# Designing a nanobody against a DUF2442 domain-containing protein

How does a small binder grip a surface where positive and negative charges lie side by side? Our site, on a DUF2442 domain-containing protein from Pseudomonadota, mixes glutamates and arginines with nonpolar residues across strands and helices. A side chain reaching for one charge may easily meet the other.

The target sequence is: MHTHANAEEDRTPEIIPPITPSAPWRVREVEPRPQFRLWVRFNDGTEGDVDMAGLVRSSGAGVFAALRDEMLFRQVRLECGAVTWPGDLDLAPDAMYEAIKVHGEWVVE

The starting nanobody is: QVQLVESGGGLVQPGRSLRLSCAASGYTISRFTVAWYRQAPGKQRELVASIYAGGEGLYADSVKGRFTISRDNGKNTVYLQMNSLKPEDTAVYYCNVPAYDYWGQGTQVTVSS

The predicted pose of the binder on its target:
Amino acid sequence: MHTHANAEEDRTPEIIPPITPSAPWRVREVEPRPQFRLWVRFNDGTEGDVDMAGLVRSSGAGVFAALRDEMLFRQVRLECGAVTWPGDLDLAPDAMYEAIKVHGEWVVE
Amino acid sequence: QVQLVESGGGLVQPGRSLRLSCAASGYTISRFTVAWYRQAPGKQRELVASIYAGGEGLYADSVKGRFTISRDNGKNTVYLQMNSLKPEDTAVYYCNVPAYDYWGQGTQVTVSS
Repeated sequence: MHTHANAEEDRTPEIIPPITPSAPWRVREVEPRPQFRLWVRFNDGTEGDVDMAGLVRSSGAGVFAALRDEMLFRQVRLECGAVTWPGDLDLAPDAMYEAIKVHGEWVVE
Repeated sequence: QVQLVESGGGLVQPGRSLRLSCAASGYTISRFTVAWYRQAPGKQRELVASIYAGGEGLYADSVKGRFTISRDNGKNTVYLQMNSLKPEDTAVYYCNVPAYDYWGQGTQVTVSS
């Protein structure tokens, strides 16, 4: 007596979205610029500016107030595809990517 | 493959000058912010000076007015001019590209009578 293949054997291979070599929203390049700005490029070649002046100078800066020290700001680095500063300050790369993809820049507030 | 090579360190008397060089190979340093750090024995490494790709320098308070950072993009090199050296400037000096964690091997500066 033959049972036909059941759902688990008959599954057409689900198309798992292709694993990109790295997520496109990972930051690949960063360069700090005067006035609390960054230039960034992502894994997929998207690039744009990040304007942090409003955040850094605001009374609501929180932990980002430390970046008012330009010596610290200039020490920006990449860690695991994210823009990071000493003291474990970082920017969410997916939020950055979305803003730059849509508007060509991210004005951080 | 990026390499950074520091040179120009040495033993000098207080009040004298040295010029450190950081020569890059395998990549064009002119596109990067570059920093000089120093580390004295038993101390944490500290940022001394930084220069943007556009050439604006910024300095730690302890060296302002005595040290000058500059770049010569034609030679793919960044410099640290250190004037009026003091014994507390004694350290190993490192150049670094912070964004990508590129470091040189360091050059010793010793300021002693």

Numbering runs sequentially along each chain, without an antibody scheme. Every structure here, and every verdict on whether a substitution helps, hurts or leaves binding alone, comes from computation rather than measurement.

At the start, the binder's CDR1 loop meets target Glu29, Glu31 and Pro32. CDR2 spans target residues 31 to 34 and the helical Glu70, Met71 and Arg74. The framework touches target Met71 and Gln75, while CDR3 reaches target Val30, Gln75 and Leu78. Each round makes substitutions in the best design so far and is compared with it.

Round 1. We put tyrosine in place of Arg31 in CDR1 and arginine in place of Ser50 in CDR2. Binder Arg31 forms a salt bridge with target Glu29 and lies near target Arg41, while the serine has a backbone hydrogen bond with target Arg74. Predicted affinity falls sharply. No reliable pose emerges, so we cannot tell which substitution is responsible.

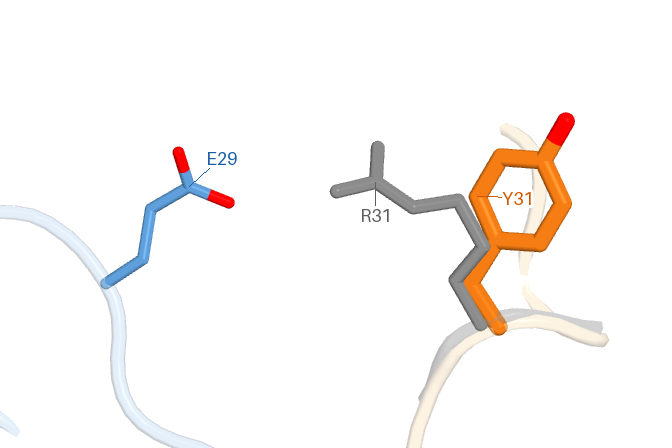
Tyrosine (new, orange) in place of binder Arg31 (old, gray) is laid onto the earlier pose beside target Glu29 (blue). Only one of the repeated predictions is pictured each time, with dashes for its possible hydrogen bonds; the discussion ignores those that don't recur across predictions.

Round 2. Next come glutamine in place of Arg31, the partner of target Glu29, and tyrosine in place of Leu58, a CDR2 residue resting against target Glu70, Met71 and Arg74. This variant is predicted to bind far more weakly. Its placement is uncertain, and the lost charge and added bulk are both possible causes.

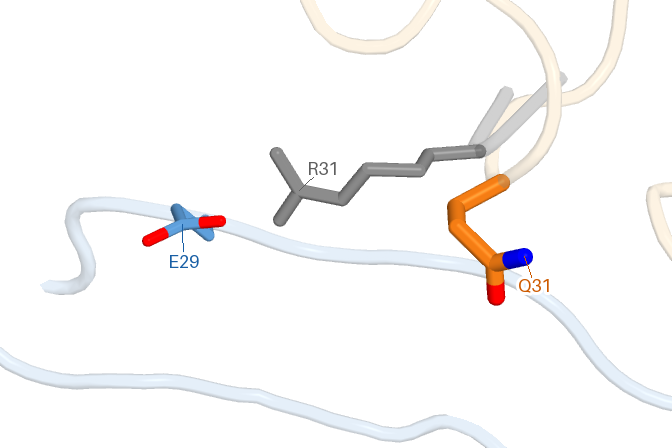
Glutamine in place of binder Arg31 is overlaid on the earlier pose near target Glu29.

Round 3. We try serine in place of Tyr52. This CDR2 tyrosine lies against target Pro32, Arg33, Pro34 and Arg74 and hydrogen bonds to target Glu70. Computed binding goes down steeply. There is no dependable pose to inspect, but serine is probably too small to cover the surface that the ring spans between strand and helix.

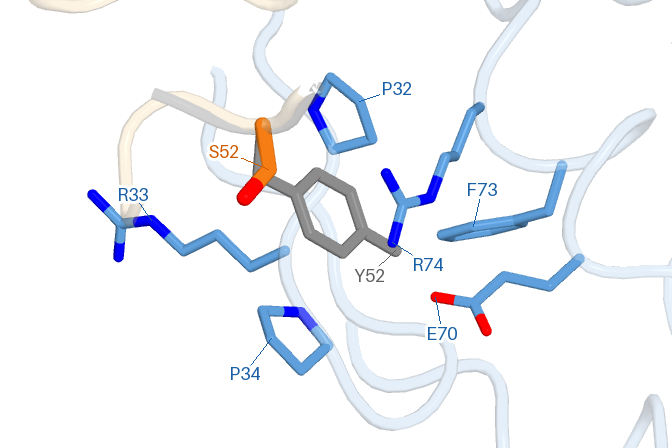
Serine in place of binder Tyr52 is set on the earlier pose among target Pro32, Arg33, Pro34, Glu70 and Arg74.

Round 4. Now we have phenylalanine in place of the same Tyr52, with serine in place of Ala99 in CDR3, whose backbone hydrogen bonds to that of target Leu78. Predicted affinity falls, and the pose is uncertain. Phenylalanine keeps the ring but lacks the hydroxyl that reaches target Glu70. That may matter, though the serine could also be responsible.

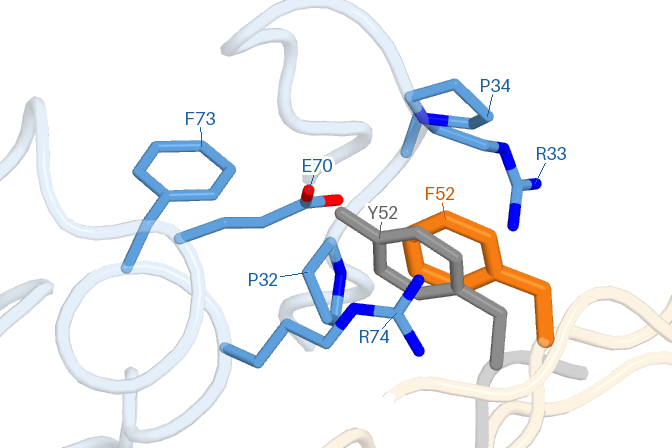
Phenylalanine in place of binder Tyr52 appears with target Pro32, Arg33, Pro34, Glu70 and Arg74.

Round 5. Still working from the starting design, we put arginine in place of Tyr100, a CDR3 residue that hydrogen bonds to the backbone of target Val30 and leans on target Leu78. The variant is predicted to bind much more tightly, and we carry it forward. The arginine lies against target Arg28 and Glu29, and the interface shifts around it. Binder Ala99 gains a backbone-to-backbone hydrogen bond with target Val30, and binder Phe32 settles against target Glu31. Binder Arg31 loses its salt bridge. At target Gln75, binder Tyr37 trades a hydrogen bond for packing and binder Pro98 loses contact. A long, positive side chain plausibly suits target Glu29 while letting CDR3 pair with the strand's backbone.

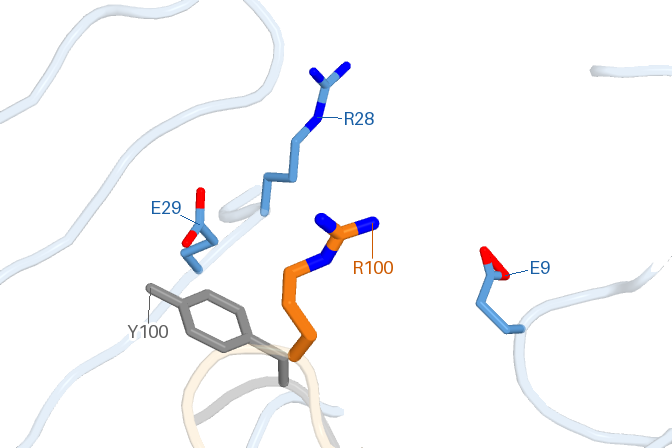
Arginine in place of binder Tyr100 is shown with target Glu9, Arg28 and Glu29, with the old binder laid onto the new pose.

Round 6. We combine asparagine in place of Leu58 with tyrosine in place of Arg100. The leucine covers target Glu70, Met71 and Arg74, and the arginine meets target Arg28 and Glu29. Computed binding goes far down, with no trustworthy pose. Undoing the previous gain probably contributes, so the asparagine's own effect is unclear.

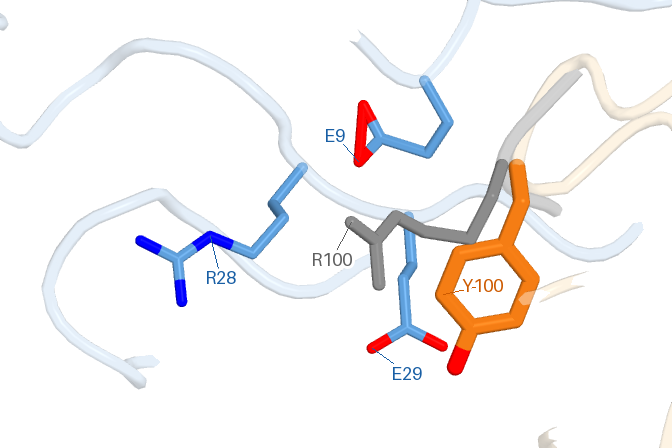
Tyrosine in place of binder Arg100 is overlaid on the earlier pose near target Glu9, Arg28 and Glu29.

Round 7. Here we try valine in place of Ile51 in CDR2 and proline in place of Asp101 in CDR3. The isoleucine only grazes target Arg74, as the aspartate does target Arg77 and Leu78. Predicted affinity falls a long way, and the binder cannot be placed reliably. Such light contacts do not explain this, although proline might restrict the shape of CDR3.

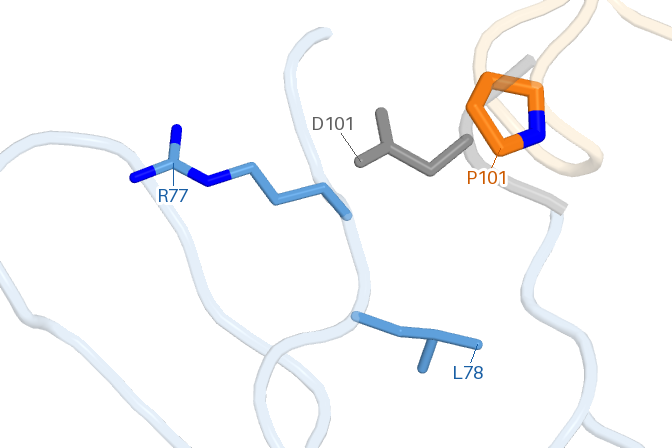
Proline in place of binder Asp101 appears beside target Arg77 and Leu78.

Round 8. We put tyrosine in place of Arg100, which lies against target Arg28 and Glu29, and asparagine in place of Tyr102, a CDR3 residue without a persistent target contact. The pair is predicted to bind much more weakly. Neither new residue holds on to the target, and the contacts that binder Phe32, Tyr37 and Ala99 gain in round 5 disappear. This suggests that the arginine supports the wider arrangement, though the asparagine may share the blame.

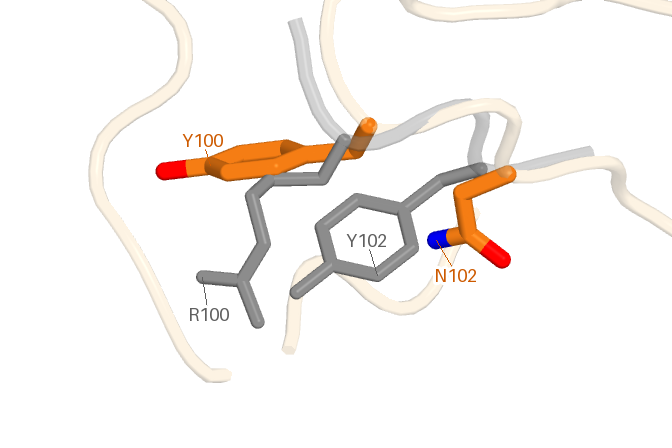
Tyrosine in place of binder Arg100 and asparagine in place of Tyr102 are shown with the old binder on the new pose and no target residue close enough to draw.

Round 9. Within CDR2, we put leucine in place of Ile51 and alanine in place of Gly57. Both original residues just brush target Arg74. Computed binding goes up, and we keep both substitutions alongside Arg100. The new residues still make only glancing contact, but binder Ser50 now packs against target Arg74. The benefit may be indirect, through a better seated loop, and we cannot assign it to either substitution alone.

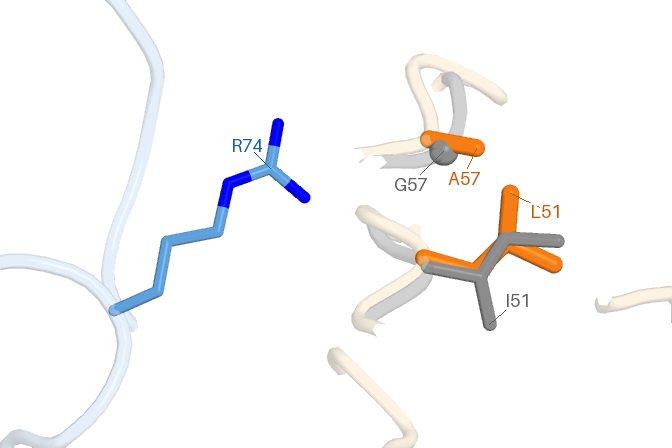
Leucine in place of binder Ile51 and alanine in place of Gly57 appear near target Arg74.

Round 10. In CDR1, we try phenylalanine in place of Tyr27, which hydrogen bonds to target Glu29, and valine in place of Arg31, which now only skims target Glu31. Predicted affinity falls heavily. The valine skims the same glutamate, but the phenylalanine has no lasting contact, and binder Phe32 comes away from target Glu31. The missing hydroxyl is a plausible cause, though it is not tested alone.

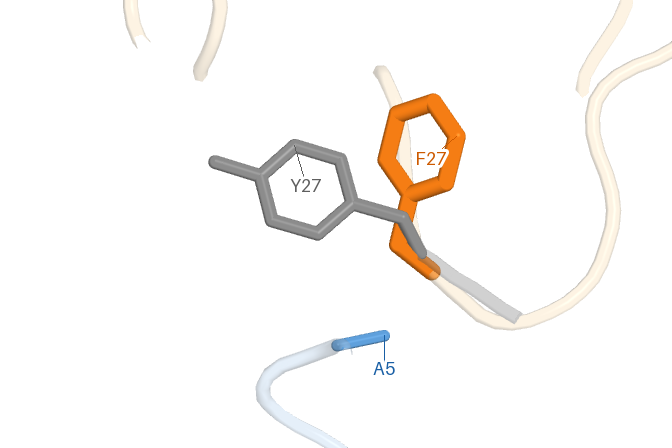
Phenylalanine in place of binder Tyr27 is shown with target Ala5, with the old binder laid onto the new pose.

Round 11. We take arginine in place of Ser50 and valine in place of Leu58. The serine both hydrogen bonds to and presses against target Arg74, while the leucine covers target Glu70, Met71 and Arg74. The result is predicted to bind far more weakly, and its pose is unresolved. Arginine may crowd and repel target Arg74, and valine may fall short of the helix.

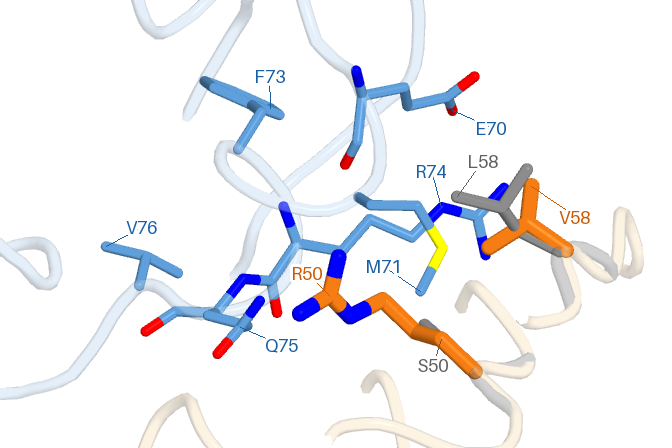
Arginine in place of binder Ser50 and valine in place of Leu58 are set on the earlier pose by target Glu70, Met71, Arg74 and Gln75.

Round 12. The substitution is tyrosine in place of Glu56, a CDR2 residue that shares a backbone hydrogen bond with target Arg74. Computed binding goes down sharply. No convincing pose is available, but losing a negative charge near that arginine, or having to house a ring there, could account for the drop.

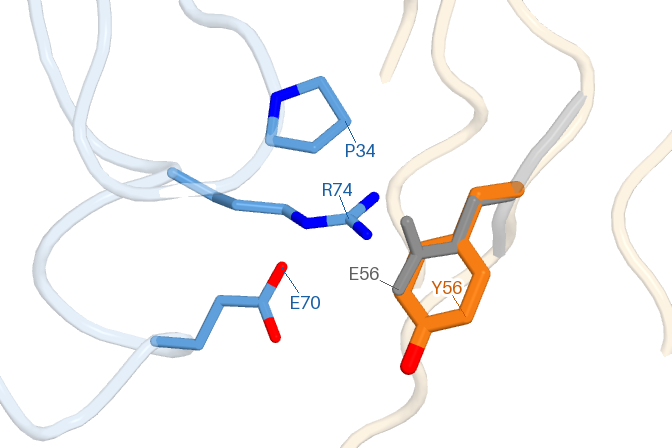
Tyrosine in place of binder Glu56 is overlaid on the earlier pose with target Pro34, Glu70 and Arg74.

Round 13. We put tryptophan in place of Leu58, over target Glu70, Met71 and Arg74. Predicted affinity falls greatly, leaving no reliable pose. Leucine probably fits closely against the methionine and the carbon stems of the two charged residues, where a rigid double ring would be hard to accommodate.

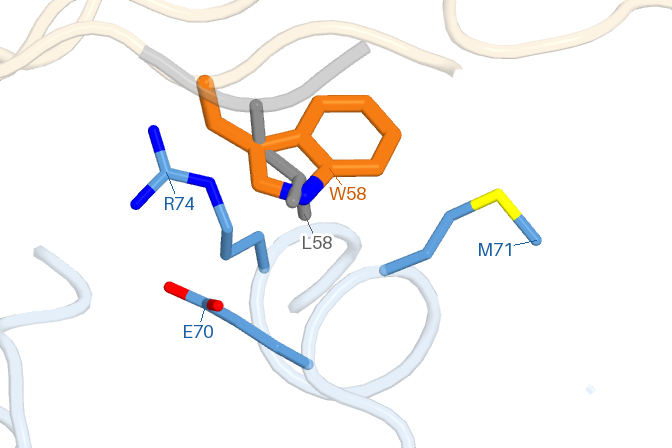
Tryptophan in place of binder Leu58 appears with target Glu70, Met71 and Arg74.

Round 14. Next are arginine in place of Phe32, which rests on target Glu31 from CDR1, and glycine in place of Leu58, which rests on the target helix. This design is predicted to bind much more weakly, and its position is uncertain. Two nonpolar contacts are removed together, and any attraction between arginine and the nearby glutamates apparently fails to compensate.

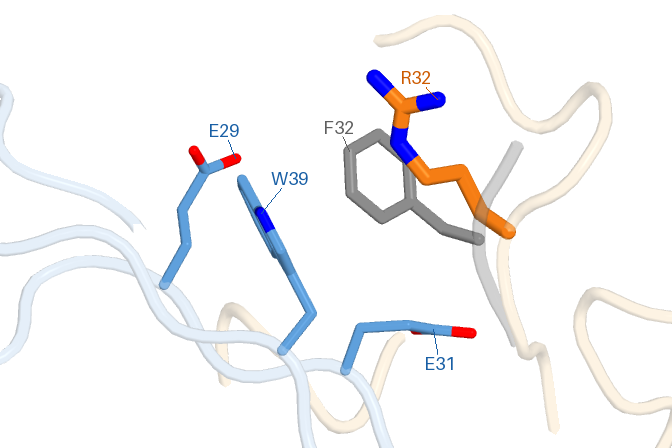
Arginine in place of binder Phe32 is laid onto the earlier pose near target Glu29, Glu31 and Trp39.

Round 15. We try tyrosine in place of Ser50, the close partner of target Arg74, and valine in place of Asp101, which lightly touches target Arg77 and Leu78. Computed binding goes a long way down, without a dependable pose. Like round 11, this hints at limited room around binder position 50, but both rounds include a second substitution.

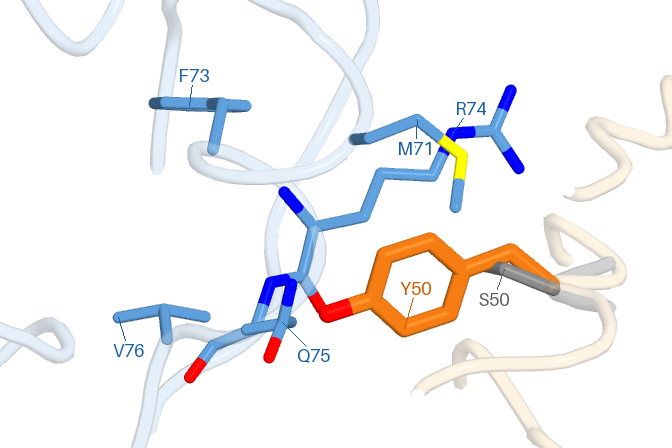
Tyrosine in place of binder Ser50 is set on the earlier pose among target Met71, Phe73, Arg74, Gln75 and Val76.

Round 16. Now we test tyrosine in place of Leu58 by itself, at the contact with target Glu70, Met71 and Arg74. Predicted affinity falls steeply, and the pose is again in doubt. As with tryptophan, the ring probably has an unsuitable shape for this patch, which may also explain part of the loss in round 2.

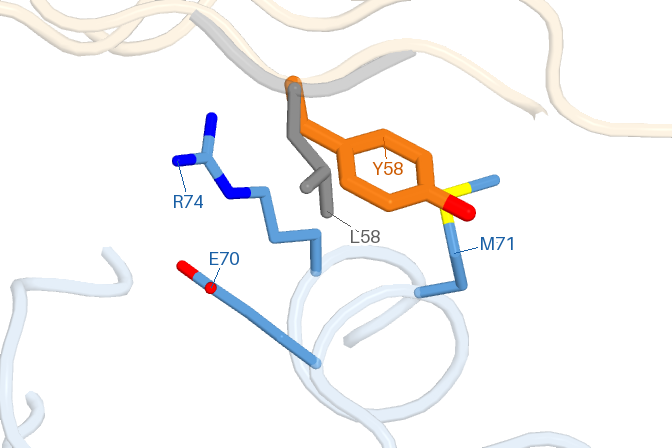
Tyrosine in place of binder Leu58 is overlaid on the earlier pose with target Glu70, Met71 and Arg74.

Round 17. We put tyrosine in place of Phe32, against target Glu31, and isoleucine in place of Leu58, against target Glu70, Met71 and Arg74. The variant is predicted to bind more weakly. Isoleucine keeps the leucine's partners. The new tyrosine hydrogen bonds to target Glu29, but binder Tyr27 loses its own bond there. That exchange may be unfavorable, or isoleucine's branching may fit less well.

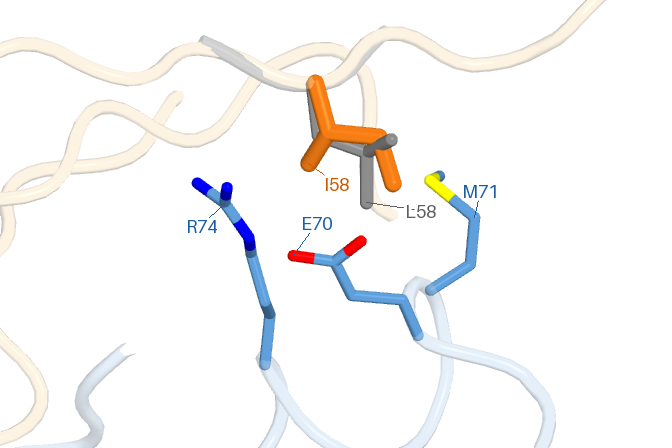
Isoleucine in place of binder Leu58 appears beside target Glu70, Met71 and Arg74.

The best design overall comes from round 9, with leucine in place of Ile51, alanine in place of Gly57 and arginine in place of Tyr100. It is predicted to bind far more tightly than the start, and its interface is modelled with confidence.

Its sequence is: QVQLVESGGGLVQPGRSLRLSCAASGYTISRFTVAWYRQAPGKQRELVASLYAGGEALYADSVKGRFTISRDNGKNTVYLQMNSLKPEDTAVYYCNVPARDYWGQGTQVTVSS

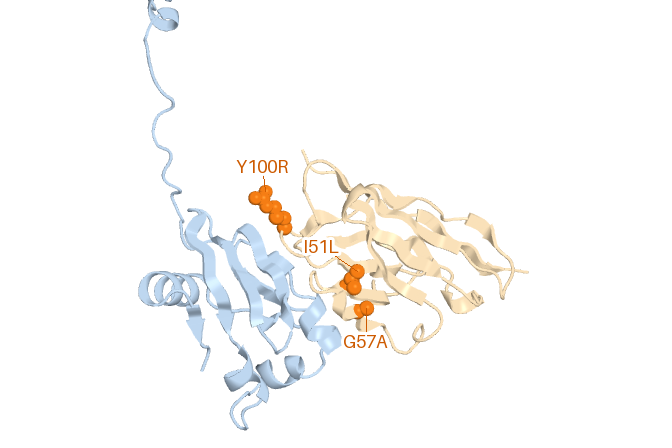
The whole final complex shows the target in pale blue and the binder in pale orange, with side chains that differ from the start as orange spheres.

So what does this target want? Along its strand, the predictions favor arginine at binder position 100, the one gain traced to a single substitution, which forms a salt bridge with target Glu29 in the final model. Nearby, binder Tyr27 offers that glutamate a hydrogen bond, binder Ala99 pairs with the backbone of target Val30, and binder Phe32 and Thr33 meet target Glu31 through packing and hydrogen bonds, respectively.

Toward the helix, they favor tyrosine at binder position 52, spanning the target's prolines and Arg74, and leucine at binder position 58. The binder's small Ser50 and acidic Glu56 engage target Arg74, with its Leu51 and Ala57 favored as a pair. Framework Tyr37 and Leu47 complete the packing around target Gln75.

The predictions argue most directly against large rings at binder position 58, serine at 52 and tyrosine at 56. Bulk at binder position 50, loss of the hydroxyl at 27 and replacement of Asp101 also look risky, although that evidence comes only from paired substitutions.